The target was a lipid/polyisoprenoid-binding YceI-like domain-containing protein from Saccharomonospora.

Target sequence: MSTSHPEITGIQFPAEGKYRIVPGRSTVSFTTSHLFGLGKVRGSFRIEDGLIHVADPVGGSSARATIAAASVDTGNSTRDSMLRSPTYLDATAHPHITFASDRLEESEGALLLHGTLTVRESTAPVQLRVDSSEADATTVRLTASCRIDRYAFAITAMKAMTGRWQTMLLDVTAERD

Starting binder sequence: SLREELFKYLVAYFEQDAHEYSNEEKIEIYKKIKEKIDKLPKEEVIKLIKWAKKYFELQKKNR

Here is the predicted structure of the unmutated complex.
């Protein structure tokens, strides 16, 4: 009987082990507002690498990932250049955005991955909701979401022109190491 | 005026990403941009004009 993890619709837990994120089959997308909240900006980042460790019991599972700060792409090259600048991401000085977690929790039918995100010089807690997971013997594909408060990373510039909250959508494919 | 200058800059900035909006939606957004600018303290208007000049100078340099 499989009682080492919760039963959650749309979630298949992969076998215990290590799975390496496949950057070319994974996306990190975001949406935020701009212009006094009157418009929307959609964009993406590239994952450089990552590792998912599925544990038994599954609550002890862990993950890490590295995202290229300079890879920000909102479809507007001028805005992307400004986002890479010291006013925002400061991507030359801080080329890596990093995520780390070591706790997976079921709460009220939701699967939550608790971790920390480091952007520039700031580290803040983040809670990823795992929205779906498909797994076979060698591969897991999952989707996850969260909201990121840029003020938690001391990125507080231009409140009229840049939304405070970023809605993140992740679509991650990882292969058994 | 400073507020008219800011309005022109912010409309120009919005128009770069405005392909998904209908004409009716655009007109409503322009009205709201003006309303937001009119309520800003003068020092915030000046700060946003400086931002807009930097944005458009960078765009021009990258062409």
């Amino acid at each position: 009987m499989s009682t080492s993890h919760p039963e959650i619709t749309g979630i298949q837990f992969p076998a215990e082990g290590k799975y390496r994120i496949v950057p070319g089959r994974s996306t990190v997308s975001f949406t935020t507002s701009h212009l006094f909240g009157l418009g929307k900006v959609r964009g993406s980042f590239r994952i450089e690498d990552g590792l998912i460790h599925v544990a038994d019991p599954v609550g002890g599972s862990s993950a890490r990932a590295t995202i290229a700060a300079a890879s920000v792409d909102t479809g507007n090259s001028t805005r992307d250049s400004m986002l890479r600048s010291p006013t925002y991401l400061d991507a030359t000085a801080h080329p890596h955005i990093t995520f780390a977690s070591d706790r997976l929790e079921e709460s009220e039918g939701a699967l939550l991955l608790h971790g920390t995100l480091t952007v520039r010089e700031s580290t803040a807690p983040v809670q990823l909701r795992v929205d779906s997971s498909e797994a076979d013997a060698t591969t897991v594909r999952l989707t996850a979401s969260c909201r990121i408060d840029r003020y938690a990373f001391a990125i507080t510039a231009m409140k009229a022109m840049t939304g405070r909250w970023q809605t993140m959508l992740l679509d991650v494919t990882a292969e058994r190491d | 005026s400073l507020r008219e200058e800011l309005f022109k800059y912010l409309v120009a900035y919005f128009e770069q990403d405005a392909h998904e909006y209908s004409n009716e939606e655009k007109i409503e957004i322009y009205k709201k941009i003006k309303e937001k600018i009119d309520k800003l303290p003068k020092e915030e208007v000046i700060k946003l004009i400086k931002w807009a000049k930097k944005y458009f100078e960078l765009q021009k340099k990258n062409r």

All structures and binding changes described here were predicted by computer, and none was measured in the lab.

The predicted outcome of the first trial, p.Ala18Ser + p.Lys36Asn + p.Leu58Ile, was a gain in binding over the starting design. In the binder's third helix, Leu58 had rested on target Met82, and Ile58 reached target Thr78 as well. Isoleucine branches closer to the backbone, which may have suited this helical patch of the target. Binder Asn36 lay against target Phe36 as the lysine had, and loop position 18 made no lasting contact. The three replacements shared the credit and entered the parent sequence together.

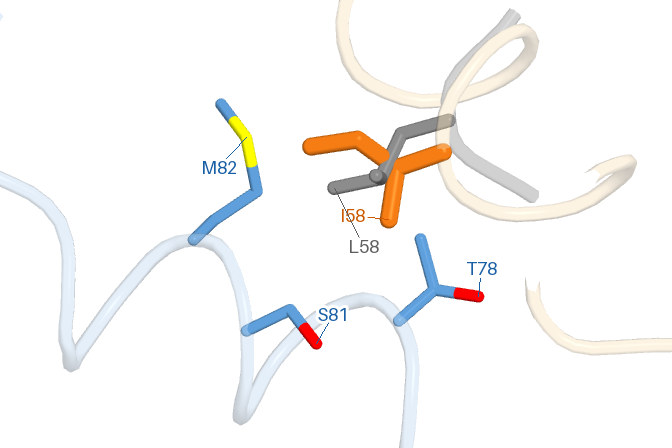
The p.Leu58Ile replacement beside target Thr78, Ser81 and Met82, with the old side chain gray, the new one orange and the target's residues blue. These views use one predicted model apiece and draw its polar contacts as dashes; the text follows the consensus of the predictions, so the two can differ.

Modelled affinity after p.Leu10Phe + p.Gln16Thr + p.Lys32Leu stood below that of the parent sequence. In the first helix, Phe10 met the same target residues as Leu10 (Leu35, Phe36 and Met161), while binder positions 16 and 32 also kept their partners. Nearby, binder Tyr13 traded target Met161 for Leu35, and binder Ile33 lost that leucine. The larger ring may have disturbed a hydrophobic patch that leucine already fitted.

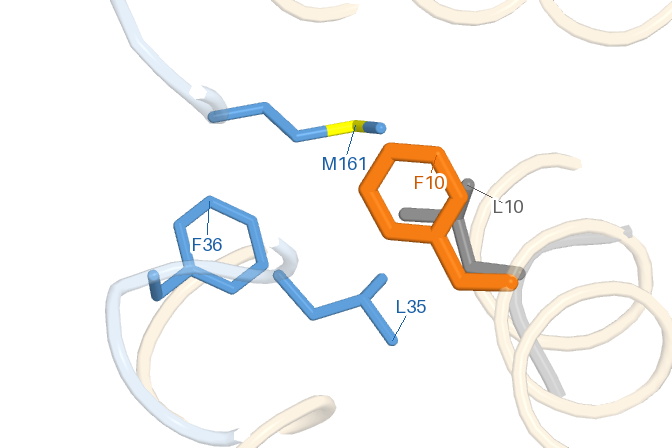
The p.Leu10Phe replacement among target Leu35, Phe36 and Met161.

Predicted binding, given p.Lys32Thr + p.Asn36Ser + p.Ile58Pro, dropped sharply. The smaller side chains at binder positions 32 and 36 still met target Leu38 and Phe36, but Pro58 gave up target Thr78 and Met82. Binder Tyr55 also lost its hydrogen bond to target Asn76, and binder Gln59 left target Thr78. Proline cannot donate a backbone hydrogen bond, so it probably distorted this end of the third helix.

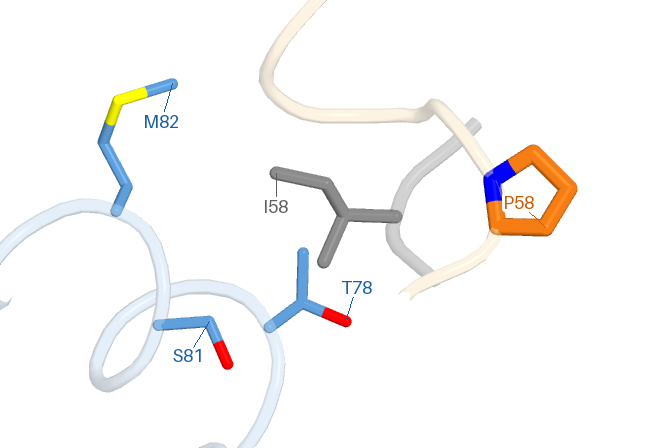
The p.Ile58Pro replacement near target Thr78, Ser81 and Met82.

With p.Glu20Pro + p.Arg63Gln, the binder was predicted to hold the target more firmly. Neither loop position had a steady partner on the target, before or after. Elsewhere, binder Leu48 and Tyr55 regained target Phe36 and Met82, respectively, while other packing fell away, including that of binder Ile58 on Met82. Proline may have stiffened the loop after the first helix, though the contacts gave no clear explanation. Both replacements joined the parent sequence.

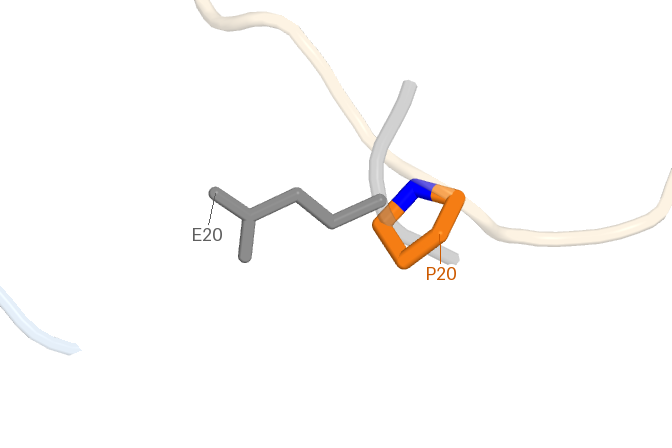
The p.Glu20Pro replacement, with no target residue near enough to draw.

The computed outcome of p.Ser1Gly + p.His19Lys + p.Ala52Gly was no real change in binding. Old and new side chains alike stayed out of steady contact with the target. Even glycine within the third helix, often a destabilizing choice, appeared to be tolerated at position 52. The parent sequence was kept.

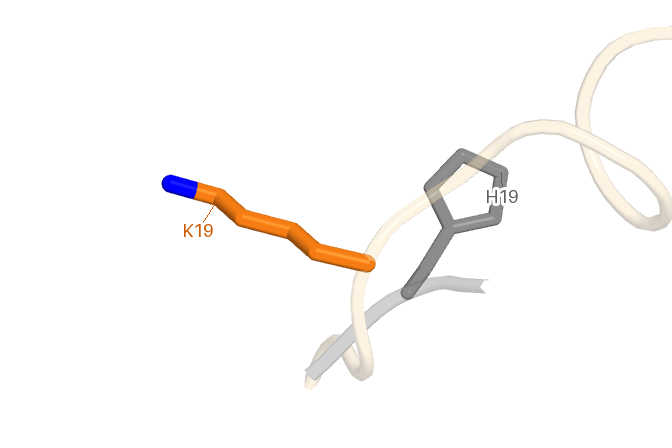
The p.His19Lys replacement, too far from the target for any of its residues to appear.

Predicted affinity after p.Ser1Gly + p.Ala52Gly stood about level with that of the parent sequence. Again, neither position engaged the target. Since this trial differed from the previous one only at position 19, histidine and lysine seemed interchangeable there.

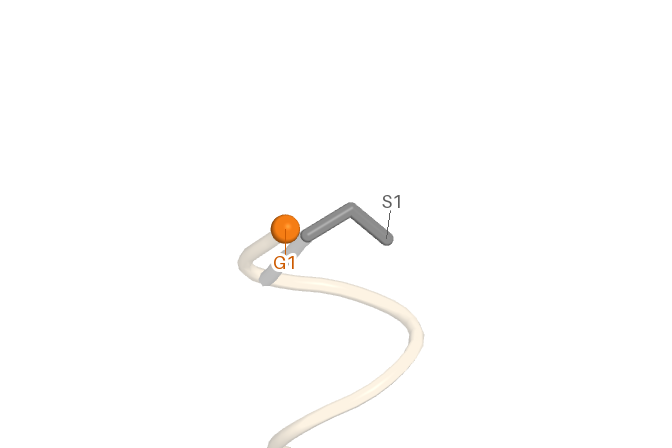
The p.Ser1Gly replacement, with no target residue within drawing range.

Modelled binding, given p.Leu10Thr + p.Asn36Arg + p.Trp51Phe, fell steeply. Binder Thr10 only grazed the hydrophobic patch that leucine had covered. In the third helix, Trp51 had lain against target Met82, Met158 and Met161, whereas Phe51 kept only Met158 and shifted toward target Thr87 and Ala157. Binder Arg36 added a hydrogen bond to the backbone of target Phe36 and reached target Leu38, apparently too little to offset the thinner nonpolar packing.

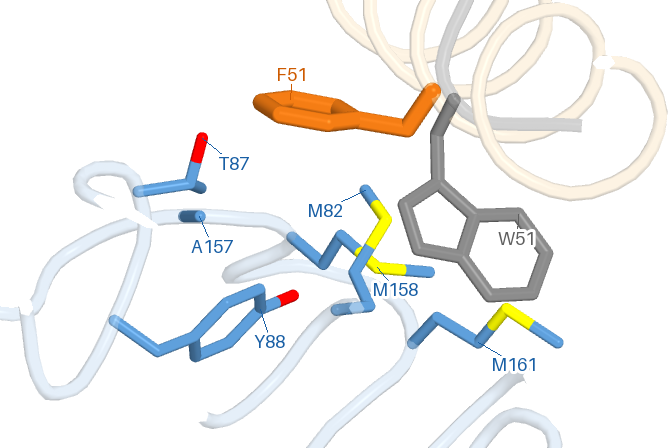
The p.Trp51Phe replacement among target Met82, Thr87, Tyr88, Ala157, Met158 and Met161.

With p.Tyr13Asn + p.Leu48Ala + p.Lys54Trp, the binder was expected to hold the target far less firmly. The variant could not be placed reliably, so its contacts were unknown. In the parent sequence, Tyr13 had hydrogen-bonded to target His34 and Arg79, Leu48 had packed against target Phe36, Met158 and Met161, and Lys54 had touched target Met82. Shortening both Tyr13 and Leu48 plausibly removed anchors from separate helices, though the bulky tryptophan could also have interfered.

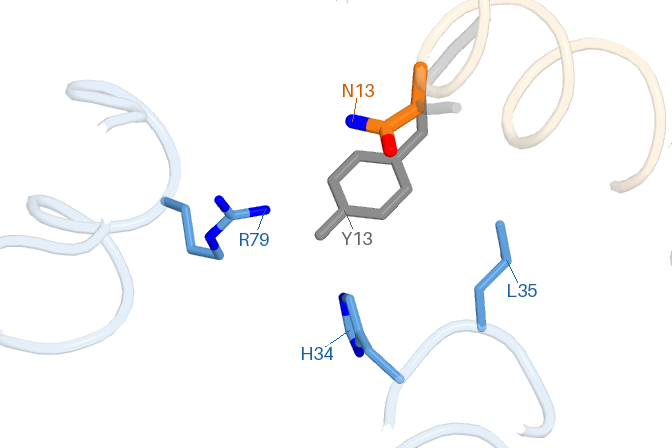
The p.Tyr13Asn replacement, laid onto the earlier design's pose, beside target His34, Leu35 and Arg79.

The predicted outcome of p.Asn36Lys + p.Trp51Phe + p.Ile58Glu was a large loss of binding. Binder Lys36 stayed on target Phe36, but Phe51 again retained only Met158 of the target's methionines. Binder Glu58 scarcely reached target Thr78, and binder Lys54 came off target Met82. A smaller ring and a charged side chain probably covered this largely nonpolar surface poorly.

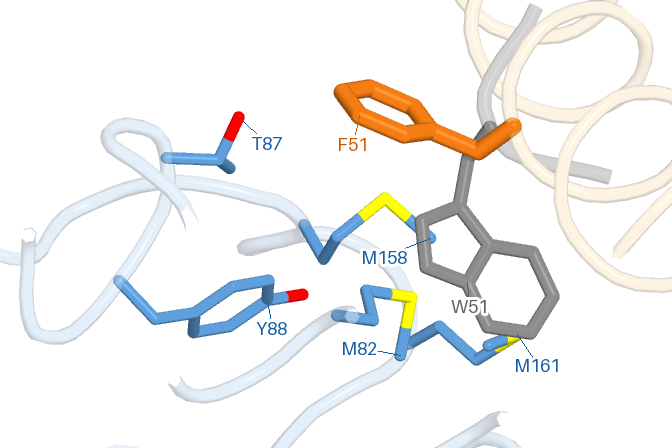
The p.Trp51Phe replacement with target Met82, Thr87, Tyr88, Met158 and Met161.

Computed affinity after p.Ser1Gly + p.Phe7Lys stood far below that of the parent sequence, and no dependable binding arrangement emerged. Neither residue had been in steady contact with the target, so the contacts did not explain the loss. Gly1 had been tolerated earlier, which cast suspicion on Lys7 in this particular sequence context.

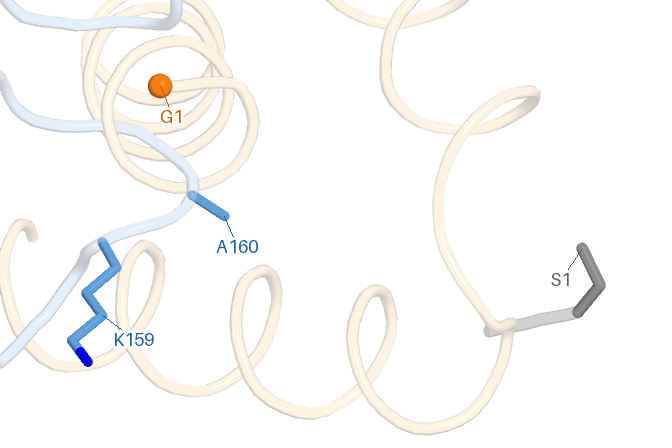
The p.Ser1Gly replacement, laid onto the earlier design's pose, near target Lys159 and Ala160.

Predicted binding, given p.Asn36Asp + p.Lys54Leu + p.Gln59His, dropped. Binder Asp36 and Leu54 kept their respective partners, target Phe36 and Met82, and binder His59 added a hydrogen bond to target Thr78. Binder Leu48, however, slipped from target Phe36 toward Ala160. A negative charge beside that aromatic ring may have been unfavorable, and the new hydrogen bond did not rescue the combination.

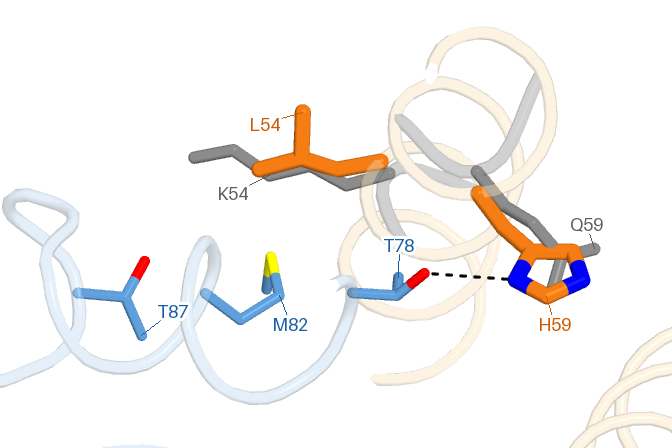
The p.Gln59His and p.Lys54Leu replacements near target Thr78, Met82 and Thr87.

With p.Ile37Val + p.Leu48Trp + p.Ile58Tyr, the modelled binder held the target much less firmly. Binder Val37 remained on target Phe36, and Trp48 added target Ala160 to the leucine's partners, but binder Leu10 lost target Met161. Binder Tyr58 moved from target Thr78 to Ser81 and Met82. The large rings touched more of the target, yet may have crowded sites better filled by aliphatic side chains.

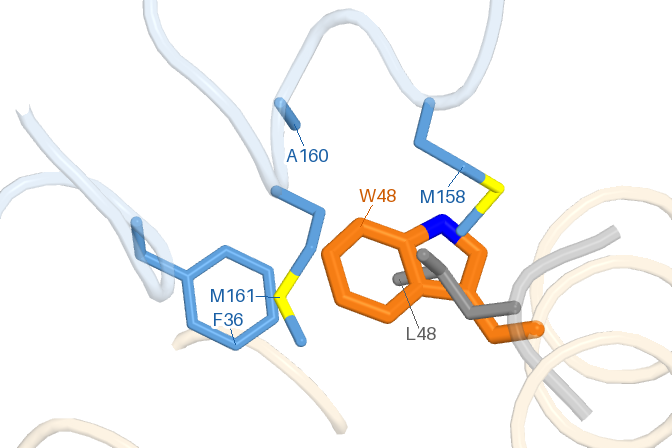
The p.Leu48Trp replacement among target Phe36, Met158, Ala160 and Met161.

The modelled outcome of p.Leu40Gly + p.Lys54Ile + p.Ile58Arg was a heavy loss of binding. In the loop before the third helix, Gly40 had no side chain to replace leucine's contact with target Phe36. Binder Ile54 stayed on target Met82, while Arg58 abandoned target Thr78 for Met82 and a hydrogen bond to target Ser81. Uncovering either Phe36 or Thr78 could have been costly.

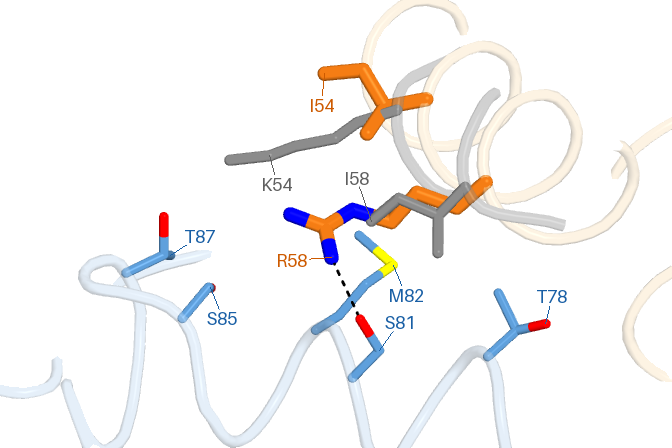
The p.Ile58Arg and p.Lys54Ile replacements beside target Thr78, Ser81, Met82, Ser85 and Thr87.

Expected affinity after p.Lys32Ile + p.Ile58Val stood below that of the parent sequence. Binder Ile32 met target Leu38 as the lysine had, and Val58 touched both target Thr78 and Met82, though binder Leu48 lost target Phe36. Valine preserves isoleucine's branching with one carbon fewer, which perhaps explained why the loss was milder than in most trials involving position 58.

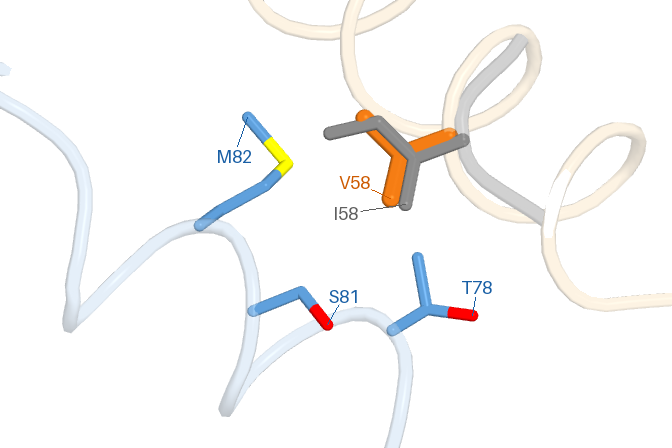
The p.Ile58Val replacement next to target Thr78, Ser81 and Met82.

Computed binding, given p.Glu44Gln + p.Ile58Ala, dropped a long way. Binder Gln44 kept the glutamate's contact with target Ala160, but Ala58 only brushed target Thr78. Binder Lys54 and Leu48 also lost target Met82 and Phe36, respectively. A lone methyl group seemed too small to support the third helix against the target, although the charge removed at position 44 may have mattered too.

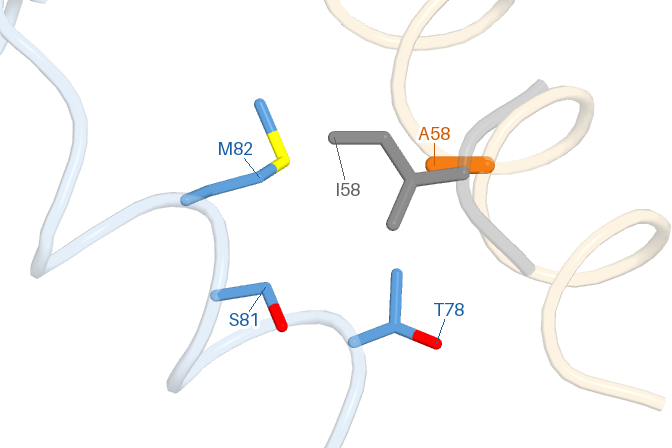
The p.Ile58Ala replacement facing target Thr78, Ser81 and Met82.

With p.Leu10Ala + p.Tyr13Val + p.Asn36Arg, the binder was predicted to hold the target less firmly. Ala10 and Val13 made only glancing contact, and the tyrosine's hydrogen bonds to target His34 and Arg79 disappeared. Binder Tyr9 settled against target Met158 and Met161, and binder Arg36 again bonded to the backbone of target Phe36. These substitutes may have cushioned the loss of bulk along the first helix.

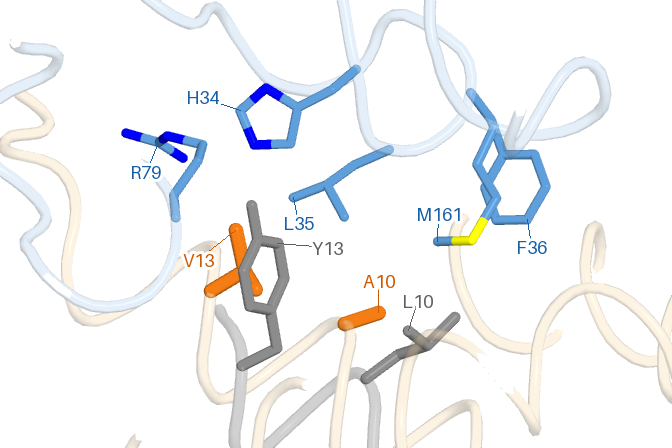
The p.Tyr13Val and p.Leu10Ala replacements near target His34, Leu35, Phe36, Arg79 and Met161.

The expected outcome of p.His19Lys + p.Trp51Phe + p.Ile58Lys was a loss of binding. Here Phe51 kept all of tryptophan's methionine partners, while binder Lys58 exchanged target Thr78 for Met82. Lys19, still away from the target, had been neutral before, pointing to the other two replacements. A smaller ring can touch the same residues while burying less of their surface.

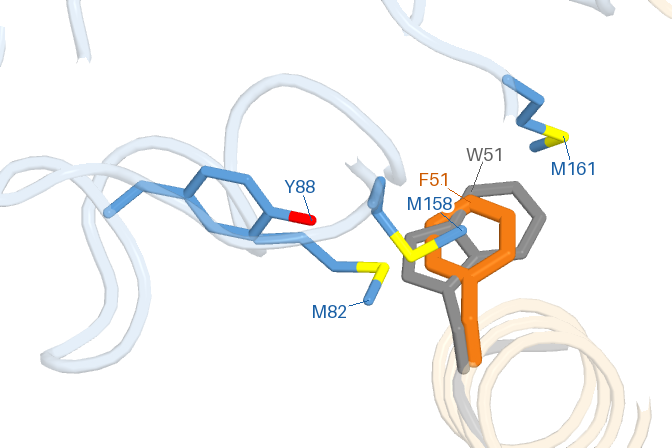
The p.Trp51Phe replacement against target Met82, Tyr88, Met158 and Met161.

Predicted affinity after p.Tyr30Lys + p.Trp51Phe + p.Ile58Lys stood far below that of the parent sequence. Phe51 again met the target's methionines, and Lys58 touched both target Thr78 and Met82. Target Arg79, however, lost its salt bridge with binder Asp17 and its packing with binder Tyr55. Position 30, in the second helix, had no steady target contact, so any part it played in the deeper loss was probably indirect.

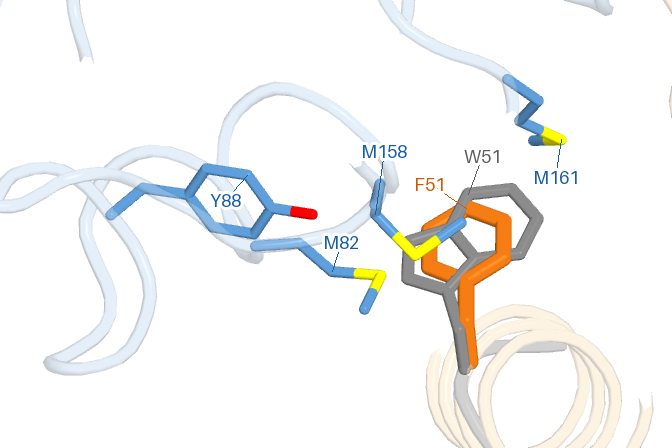
The p.Trp51Phe replacement surrounded by target Met82, Tyr88, Met158 and Met161.

Modelled binding, given p.Phe7Lys + p.Ala12Glu + p.Tyr30Lys, rose. None of these helical positions engaged the target before or after. Binder Asp17 gained a hydrogen bond to target Asn76, and binder Tyr13 picked up target Leu35 as binder Leu10 released it. Lys7 and Lys30 had each appeared in a much poorer variant, so their effects apparently depended on the accompanying replacements, in ways the contacts did not reveal. All three were carried forward.

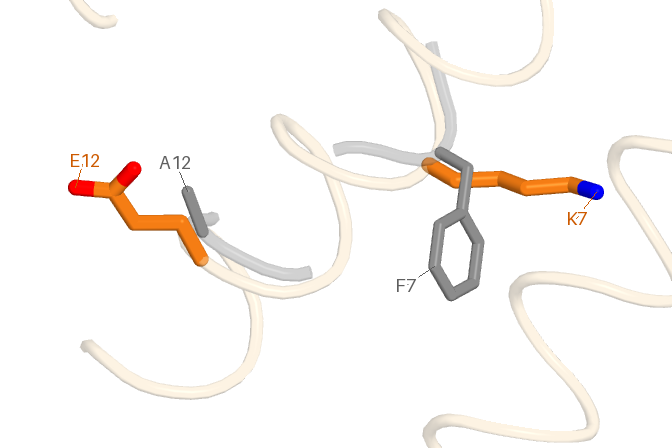
The p.Phe7Lys and p.Ala12Glu replacements, with no target residue close enough to show.

That trial produced the best design overall, with a confidently modelled interface and predicted binding far above that of the start. It carried p.Phe7Lys + p.Ala12Glu + p.Ala18Ser + p.Glu20Pro + p.Tyr30Lys + p.Lys36Asn + p.Leu58Ile + p.Arg63Gln.

Final binder sequence: SLREELKKYLVEYFEQDSHPYSNEEKIEIKKKIKENIDKLPKEEVIKLIKWAKKYFEIQKKNQ

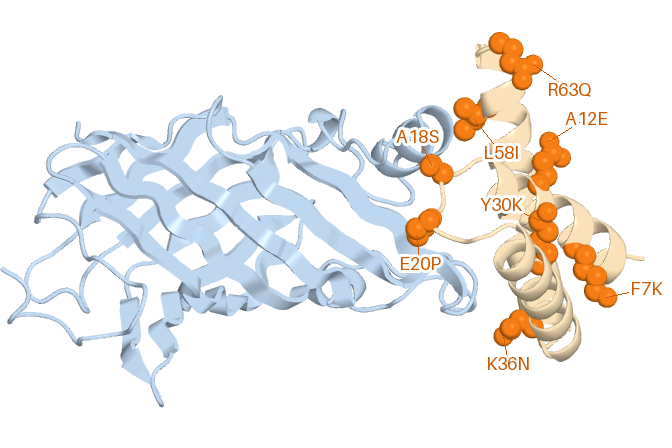
The whole final complex, with the target pale blue, the binder pale orange and the side chains that differ from the start as orange spheres.

The predictions favored well-fitted nonpolar cover for the target's loop residues Leu35, Phe36, Met158 and Met161, supplied by binder Leu10, Phe14, Ile37, Leu40 and Leu48. They favored tryptophan at binder position 51, spanning the target's methionines and, in the final model, hydrogen-bonding to target Tyr88. Against target Thr78 they preferred a medium, branched side chain, binder Ile58. Polar anchoring came from binder Tyr13 to target His34 and Arg79, binder Asp17 to target Arg79 and Asn76, and binder Tyr55 to target Asn76.

Because replacements always came in groups, the warnings were inferences. The predictions disfavored shrinking binder positions 10, 13, 40, 48 or 51, putting aromatic rings at 10, 48 or 58, and placing proline, a charge or a smaller side chain at 58. Extra hydrogen bonds did not make up for disturbed packing. What they favored was keeping these anchors intact while varying positions off the interface, judged in combination.